# An antibody Fv against a Chloroflexota peptidase-domain protein

The target is the peptidase S24/S26A/S26B/S26C domain-containing protein from a Chloroflexota bacterium.

Target sequence: MLLPLMNAVGAFSWNSELPSGRNPFWIRDEALAGVGLHAGDAVSVDTRAEVRDGDLVVVEIELDGDSVRTARRYFTAGDRVRLEGAGEGVEPLDLAADSVMVMGVIAARLRFRAADDPPVEEPL

Starting Fv, with heavy (HC) and light (LC) chains each numbered sequentially: VH: QVQLVQSGAEVKKPGASVKVSCKAFGYTFTDDKIHWVRQAPGQGLEWVGWIDLDFGKTNYAQKFQGRVTMTRDTSISTAYMELSRLRSDDTAVYYCARQLNEEVELDIWGQGTMVTVSS VL: DIQMTQSPSSVSASVGDRVTIACRASESSGGRVNWYQQRPGKAPQLLIYAASKLHSGVPSRFSGSGSGTDFTLTINSLQPEDFATYYCQQDRLKRFTFGGGTKLEIK

Predicted complex (target, then binder):
């Protein structure tokens, strides 16, 4: 419900306050609810990190003919990528590796403070 | 309403670099991508690559790997394409175009920037 | 990457004619084929997306069809403003490929 609001101009007003190489991302679904990340939550994405098996990542993939950005746990096997959720009923996705674009590795949660203060990074 | 306005024509010598800008009006950067497509005189359209406006991720056509760099400055709603080690067959009109939605069509195009490479 | 073969490379026709332009992909892209019109001296303009859907403001005399590897653009009852070059385009895995173009000329 809150996802479109956090992609607005407000994100640009404080992006420079994050550690170098970090980009905010607002969680858009419940795929990672089992690790406490719900739609509308914000995370700090490390755009420079090399992705490793088991990492939480922001990816762009195709679902039902549409390109979507979602957060998942990432695994590789050869030329395949497996994207897992965290929680009951979240079906894993098994995709060709060249069909998955990793935007970055989720490094922290973001906790927001007063309107003019930068957000604080917190452990996942 | 939504409009892409490109920088002016450039004349370059072989071996030089060129940087073309593409300024967006009438929308806020989101998951959108800016594509660069070129057209040599009398020839067809050739895809150069795209940049994702939010994350700055890029994807380049193989032909241009190592010679092209795409960047953006979100504070001024502007995307850039820089092409290095120019040669005469890089002479073309360079267009920027917006990817409208998840169906990957290019709905809004800039007016084009002529880049001429000659000795 | 997918190769897009467009035919014919040029066609001469008269106002009022029906013209069909073909585009063949070297492998299926899942129906993600778009068509663009380019008038002389102008940037391309989107006509059709997703093989058959008309872009906003495009006259109904334009239609697209096809699936798999074979796609067509049809222009019914040509108008003077339709004399232009037409390009098909597909993407696969976020990598774009254009056809070679079809120049539509007045007879």
């Amino acid at each position: 419900m809150l996802l479109p609001l956090m992609n607005a101009v407000g994100a640009f007003s404080w992006n420079s306050e994050l550690p170098s190489g970090r980009n905010p991302f607002w969680i858009r679904d419940e795929a990672l609810a089992g690790v406490g990340l719900h739609a509308g939550d914000a995370v700090s994405v490390d755009t420079r990190a090399e992705v490793r098996d088991g990492d939480l990542v922001v990816v762009e993939i195709e679902l039902d003919g549409d390109s979507v950005r979602t957060a998942r746990r990432y695994f590789t096997a050869g030329d395949r990528v497996r994207l897992e959720g965290a929680g009951e009923g979240v079906e894993p996705l098994d995709l060709a590796a060249d069909s998955v674009m990793v935007m970055g590795v989720i490094a922290a949660r973001l906790r927001f403070r007063a309107a003019d203060d930068p957000p604080v990074e917190e452990p996942l | 309403q939504v409009q892409l306005v490109q920088s002016g024509a450039e004349v370059k010598k072989p071996g030089a670099s060129v940087k073309v800008s593409c300024k967006a009006f009438g929308y806020t950067f989101t998951d959108d991508k800016i594509h660069w497509v070129r057209q040599a005189p009398g020839q067809g359209l050739e895809w150069v690559g795209w940049i994702d406006l939010d994350f700055g991720k890029t994807n380049y056509a193989q032909k241009f790997q190592g010679r092209v760099t795409m960047t953006r400055d979100t504070s001024i709603s502007t995307a850039y394409m820089e092409l290095s080690r120019l040669r005469s067959d890089d002479t073309a009109v360079y267009y920027c175009a917006r990817q409208l939605n998840e169906e990957v069509e290019l709905d809004i195009w800039g007016q084009g920037t002529m880049v001429t490479v000659s000795s | 990457d997918i190769q897009m073969t467009q035919s014919p490379s040029s066609v001469s026709a008269s106002v009022g004619d029906r013209v069909t332009i073909a585009c063949r992909a070297s492998e299926s892209s899942g129906g993600r084929v778009n068509w663009y019109q380019q008038r002389p001296g102008k940037a391309p303009q989107l006509l059709i997306y997703a093989a058959s859907k008309l872009h906003s403001g495009v006259p109904s005399r334009f239609s697209g069809s096809g699936s798999g590897t074979d796609f067509t653009l049809t222009i019914n009852s040509l108008q003077p403003e339709d004399f232009a070059t037409y390009y098909c385009q597909q993407d696969r895995l976020k990598r774009f490929t254009f056809g070679g173009g079809t120049k539509l000329e007045i007879k």

Every structure and binding outcome here comes from prediction rather than measurement.

## The first two heavy-chain loops and their neighbours

The first mutant has tryptophan in place of HC Phe29, glutamate in place of HC Asp52 and tyrosine in place of LC Leu93. Originally, HC Phe29 rests on target Phe12, and LC Leu93 on target Asp98 and Ser99. HC Asp52 forms a salt bridge with target Arg69, touches Met103 and sits near the like-charged Glu60.

The mutant scores far below the starting design, which remains the incumbent. It cannot be placed reliably on the target. All three side chains grow, so crowding is plausible, but no single change can be blamed.

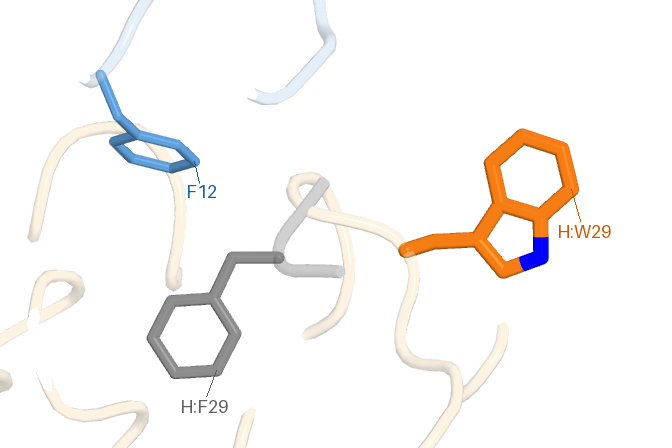
Tryptophan (orange) in place of HC Phe29 (gray), overlaid on the earlier pose beside target Phe12 (blue). The close-ups each come from a single predicted structure, whose polar contacts are dashed; the description keeps to bonds found in a majority of the models.

Next comes glutamine in place of HC Phe55, whose ring lies against target Asn23, Phe25, Val45 and Met103. Predicted binding is greatly reduced, and no dependable pose emerges. This patch is mostly nonpolar, and a flexible amide is probably a poor substitute for a broad hydrophobic ring.

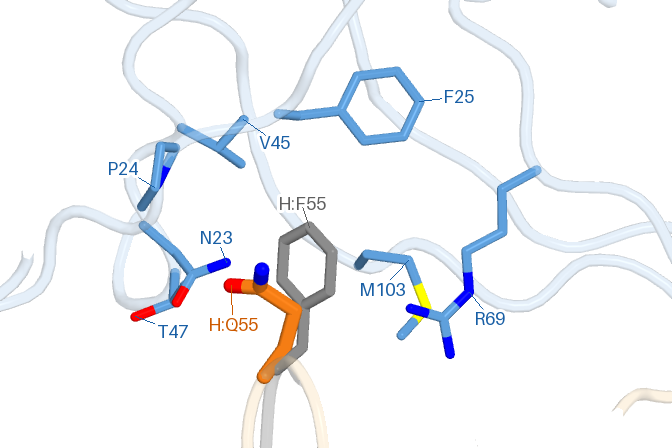
Glutamine in place of HC Phe55, overlaid on the earlier pose with target residues including Asn23, Phe25, Val45 and Met103.

Another mutant has alanine in place of HC Asp32, which makes no lasting contact with the target. It is predicted to bind more tightly and becomes the incumbent. Alanine makes no lasting contact either, and neighbouring HC Asp31 loses its salt bridge to target Arg28. The contacts do not explain the gain, though removing a charge may help the loop settle.

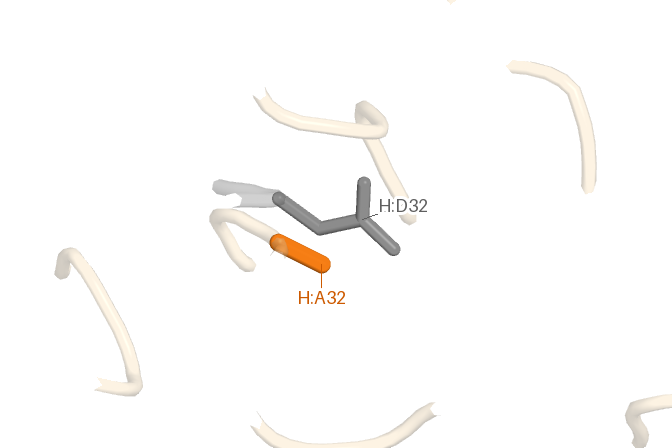
Alanine in place of HC Asp32, with no target residue near enough to draw.

## The third loops of both chains

The next mutant combines glycine in place of HC Asp54, asparagine in place of HC Glu102 and serine in place of LC Lys94. In the incumbent, HC Asp54 hydrogen-bonds to target Asn23, and HC Glu102 grazes target Ser67. LC Lys94 forms a salt bridge with target Glu60, lies against Met101 and hydrogen-bonds to Ser67.

The combination is predicted to bind more weakly. Glycine only brushes target Asn23, asparagine bonds to the backbone of target Arg69, and serine hydrogen-bonds to target Glu60. Contacts gained elsewhere, including the restored bridge from HC Asp31 to target Arg28, do not compensate. Losing the lysine's charge and reach may matter, as may glycine's flexibility, but the effects cannot be separated.

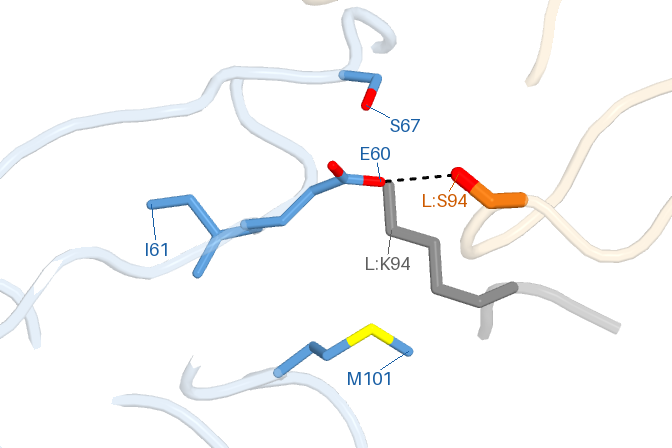
Serine in place of LC Lys94, with target Glu60, Ile61, Ser67 and Met101.

Glutamine in place of HC Asn101 lengthens a side chain that only skims target Ser67 and Arg69. Predicted binding is essentially unchanged, so the incumbent stays. Glutamine skims target Glu60 and Arg69, apparently exchanging one marginal contact for another.

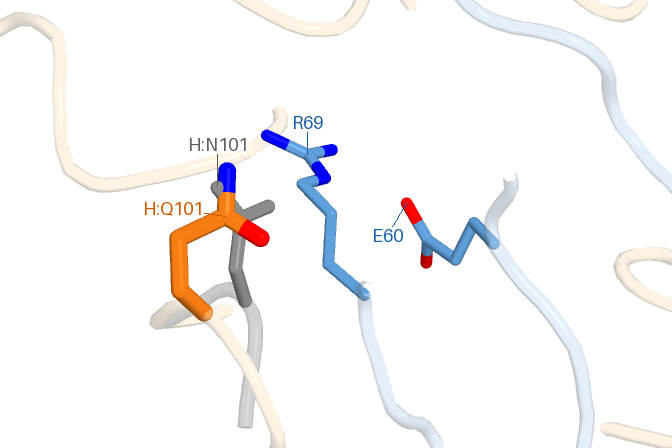
Glutamine in place of HC Asn101, near target Glu60 and Arg69.

Asparagine in place of LC Phe96 replaces a ring that has no persistent target contact. The change is predicted to stabilize the complex and joins HC Ala32 in the incumbent. Asparagine does not engage the target either, so the benefit is presumably indirect, perhaps through the way this loop sits against the heavy chain.

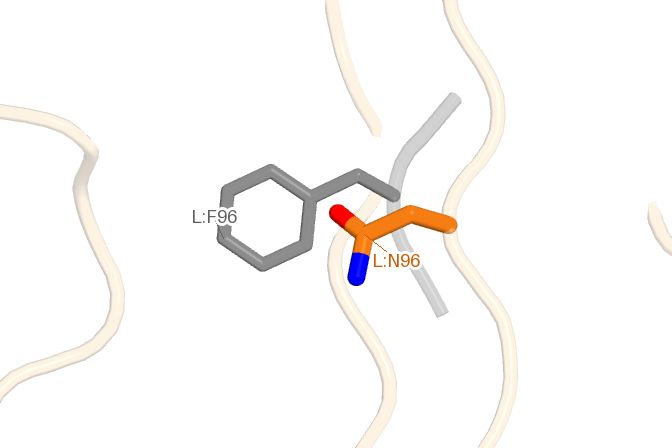
Asparagine in place of LC Phe96, with no target residue within drawing range.

The following mutant has glutamine in place of LC Arg92, which lies against target Glu62 and forms a salt bridge with it. It scores about level with the incumbent and is not kept. Glutamine hardly reaches target Glu62, suggesting that the bridge adds little. Charge pairs at a surface often barely repay the cost of shedding water.

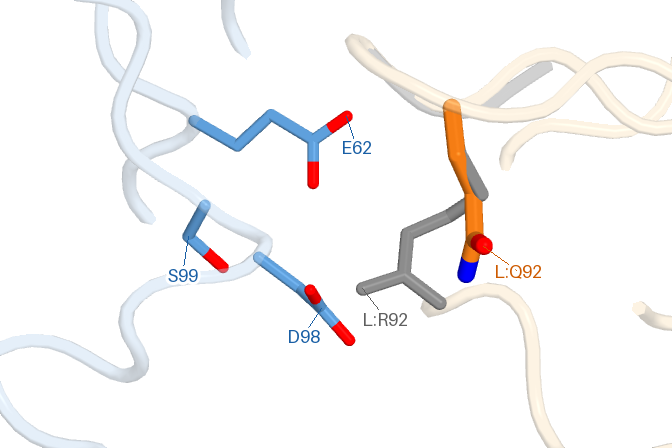
Glutamine in place of LC Arg92, with target Glu62, Asp98 and Ser99.

## Around target Glu60 and Arg69

Tyrosine in place of HC Asp52 replaces the acid that pairs with target Arg69, touches Met103 and lies close to Glu60. This mutant is predicted to bind far more weakly. Tyrosine contacts all three and hydrogen-bonds to target Glu60, but the pose shifts and HC Lys33 loses its bridge to that glutamate. HC Asp54 trades its bond to target Asn23 for a bridge to Arg69. The ring probably takes too much room in a charge network suited to a short acid.

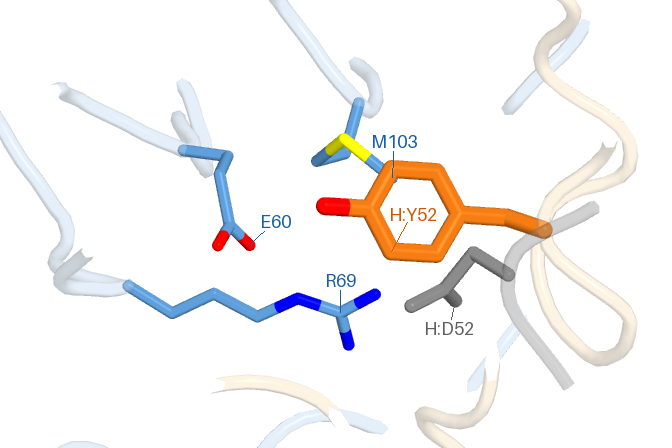
Tyrosine in place of HC Asp52, among target Glu60, Arg69 and Met103.

Asparagine in place of HC Lys33 alters the same network, where lysine pairs with target Glu60 while sitting near the positive Arg69. The change is predicted to destabilize the complex greatly. Asparagine makes only glancing contact with target Arg69, and LC Lys94 moves its packing from target Met101 to Glu60. The lost salt bridge likely outweighs any relief from repulsion.

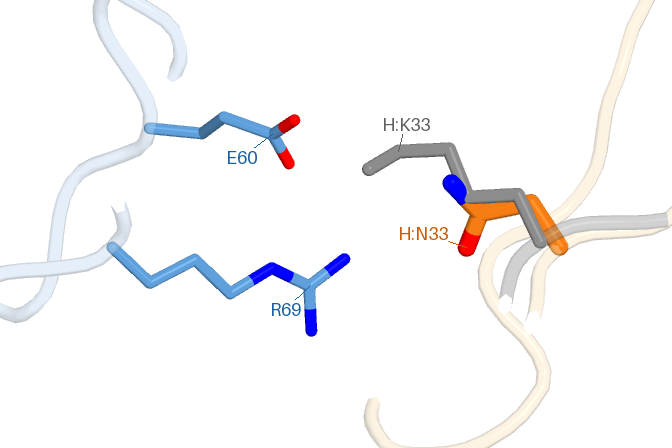
Asparagine in place of HC Lys33, beside target Glu60 and Arg69.

## The third heavy-chain loop and the light-chain edge

Three changes now come together: proline in place of HC Leu100, tryptophan in place of HC Leu106 and serine in place of LC Arg95. Neither leucine touches the target consistently, while the arginine forms a salt bridge with target Asp98.

Predicted binding is improved, and the incumbent takes on all three. None of the new residues holds a target contact, but HC Glu102 now lies against target Val68 and Arg69 and hydrogen-bonds to the latter's backbone. The heavy-chain loop may be better positioned, since proline restricts backbone motion, although no individual change can take the credit.

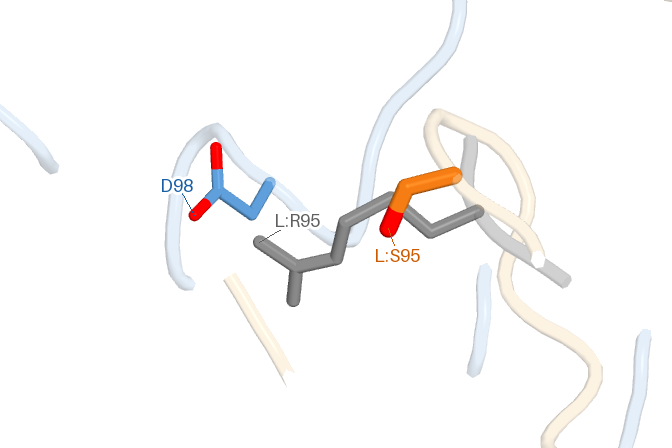
Serine in place of LC Arg95, with target Asp98.

Next is methionine in place of HC Glu102, which in this incumbent bridges to target Arg28, lies along Ser67, Val68 and Arg69, and bonds to the Arg69 backbone. Predicted binding is about the same, and glutamate stays. Methionine only brushes target Arg28, Ser67 and Arg69. LC Arg32 loses hydrogen bonds to target Asp66 and Ser67, while LC Leu93 gains contact with target Val100. The glutamate's interactions seem to be worth less than they look.

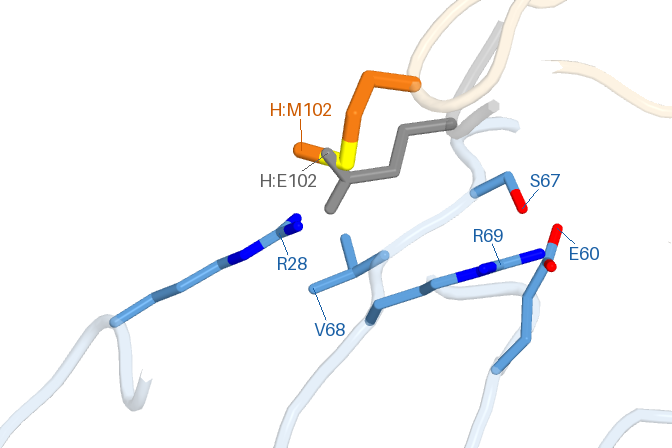
Methionine in place of HC Glu102, with target Arg28, Glu60, Ser67, Val68 and Arg69.

Glutamate in place of LC Gly30 adds a side chain where the binder just grazes target Gly65. The mutant scores alongside the incumbent and is set aside. Glutamate makes only faint contact with target Asp64 and Gly65, so its charge probably stays mostly in water.

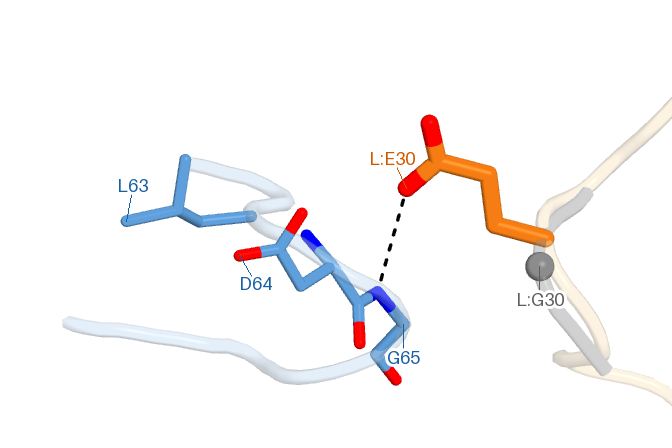
Glutamate in place of LC Gly30, near target Leu63, Asp64 and Gly65.

Glutamate in place of HC Asn101 puts a charge where asparagine now rests against target Arg69. Predicted binding is effectively unchanged, and the incumbent stands. The acid forms salt bridges with target Arg28 and Arg69, but LC Arg32 again loses its bonds to target Asp66 and Ser67. Gains and losses may simply cancel.

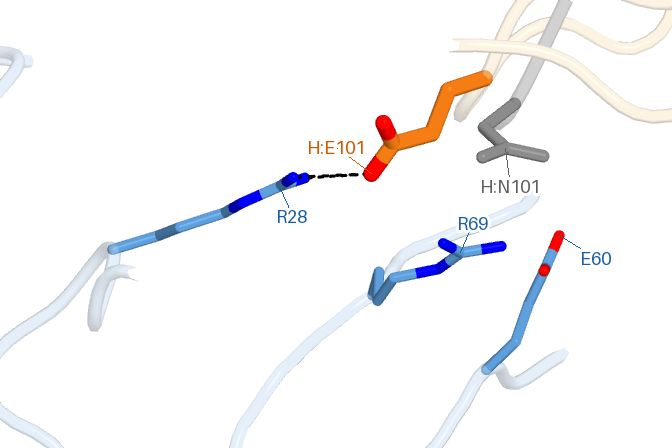
Glutamate in place of HC Asn101, with target Arg28, Glu60 and Arg69.

## Across the second and third heavy-chain loops

Another mutant carries phenylalanine in place of HC Asp52, tyrosine in place of HC Phe55 and tyrosine in place of HC Val104. The aspartate pairs with target Arg69 and touches Met103, and the valine skims target Gly65. HC Phe55 by now covers target Thr47, Val58 and Arg69 as well as its original patch.

The mutant scores below the incumbent. HC Phe52 lies against target Glu60 and Met103 without the bridge to Arg69, and HC Lys33 loses its own bridge. HC Tyr55 bonds to the backbone of target Pro24 but gives up Phe25, Val58 and Arg69, while HC Tyr104 bonds to target Asp66. A ring at HC position 52 may again disrupt the charge network, though the other changes could contribute.

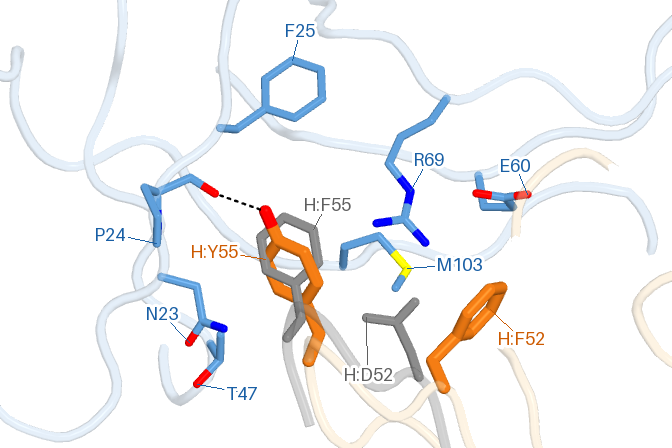
Tyrosine in place of HC Phe55 and phenylalanine in place of HC Asp52, with target residues including Pro24, Phe25, Glu60, Arg69 and Met103.

Glutamine in place of HC Glu102 neutralizes the side chain that bridges to target Arg28 and runs along Ser67 to Arg69. Predicted binding is about unchanged, and the change is not adopted. Glutamine barely meets target Arg28 and Ser67, LC Arg32 loses contacts, and LC Leu93 gains target Val100 and Met101. As with methionine, the charge here appears dispensable.

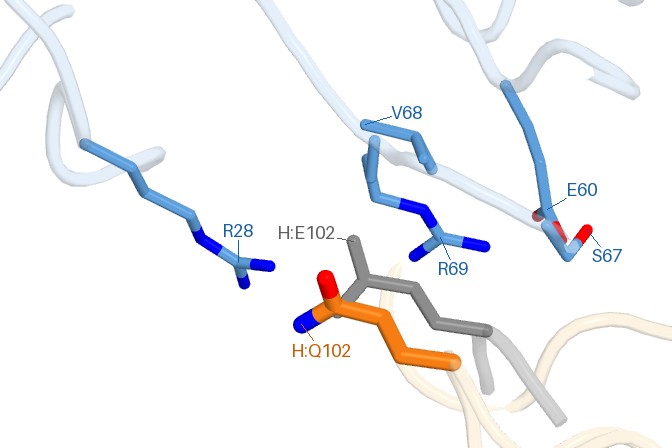
Glutamine in place of HC Glu102, with target Arg28, Glu60, Ser67, Val68 and Arg69.

## The whole interface

The best design carries HC Ala32, HC Pro100, HC Trp106, LC Ser95 and LC Asn96, and is predicted to bind far more tightly than the start.

Its sequence: VH: QVQLVQSGAEVKKPGASVKVSCKAFGYTFTDAKIHWVRQAPGQGLEWVGWIDLDFGKTNYAQKFQGRVTMTRDTSISTAYMELSRLRSDDTAVYYCARQPNEEVEWDIWGQGTMVTVSS VL: DIQMTQSPSSVSASVGDRVTIACRASESSGGRVNWYQQRPGKAPQLLIYAASKLHSGVPSRFSGSGSGTDFTLTINSLQPEDFATYYCQQDRLKSNTFGGGTKLEIK

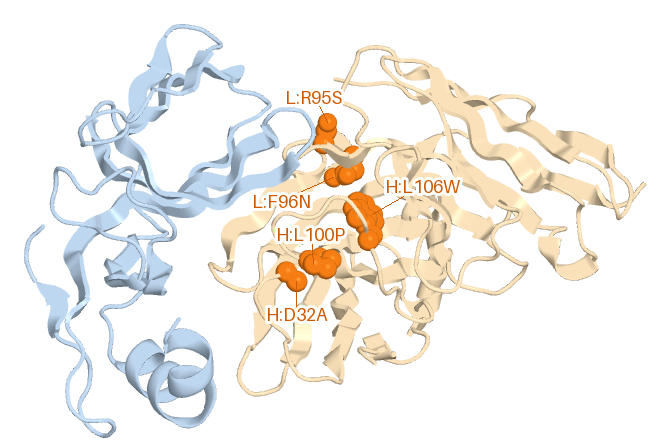
The whole complex, with the target pale blue, the binder pale orange and side chains that differ from the start as orange spheres.

The predictions favor a hydrophobic ring at HC Phe55, covering the target patch around Phe25, Val45 and Met103. Beside it they favor complementary charges: a short acid at HC Asp52 for target Arg69, and a long positive side chain at HC Lys33 for target Glu60. HC Trp50, HC Lys57 and LC Lys94 add modelled packing around target Met101, though none is tested alone.

HC positions 101 and 102 and LC positions 30 and 92 tolerate the changes tried, and adding or removing salt bridges among them makes little predicted difference. The gains come with residues that hold no steady target contact, which suggests that loop support matters. The predictions therefore favor varying those supporting positions while avoiding a polar amide at HC 55, bulk at HC 52 or a short neutral side chain at HC 33.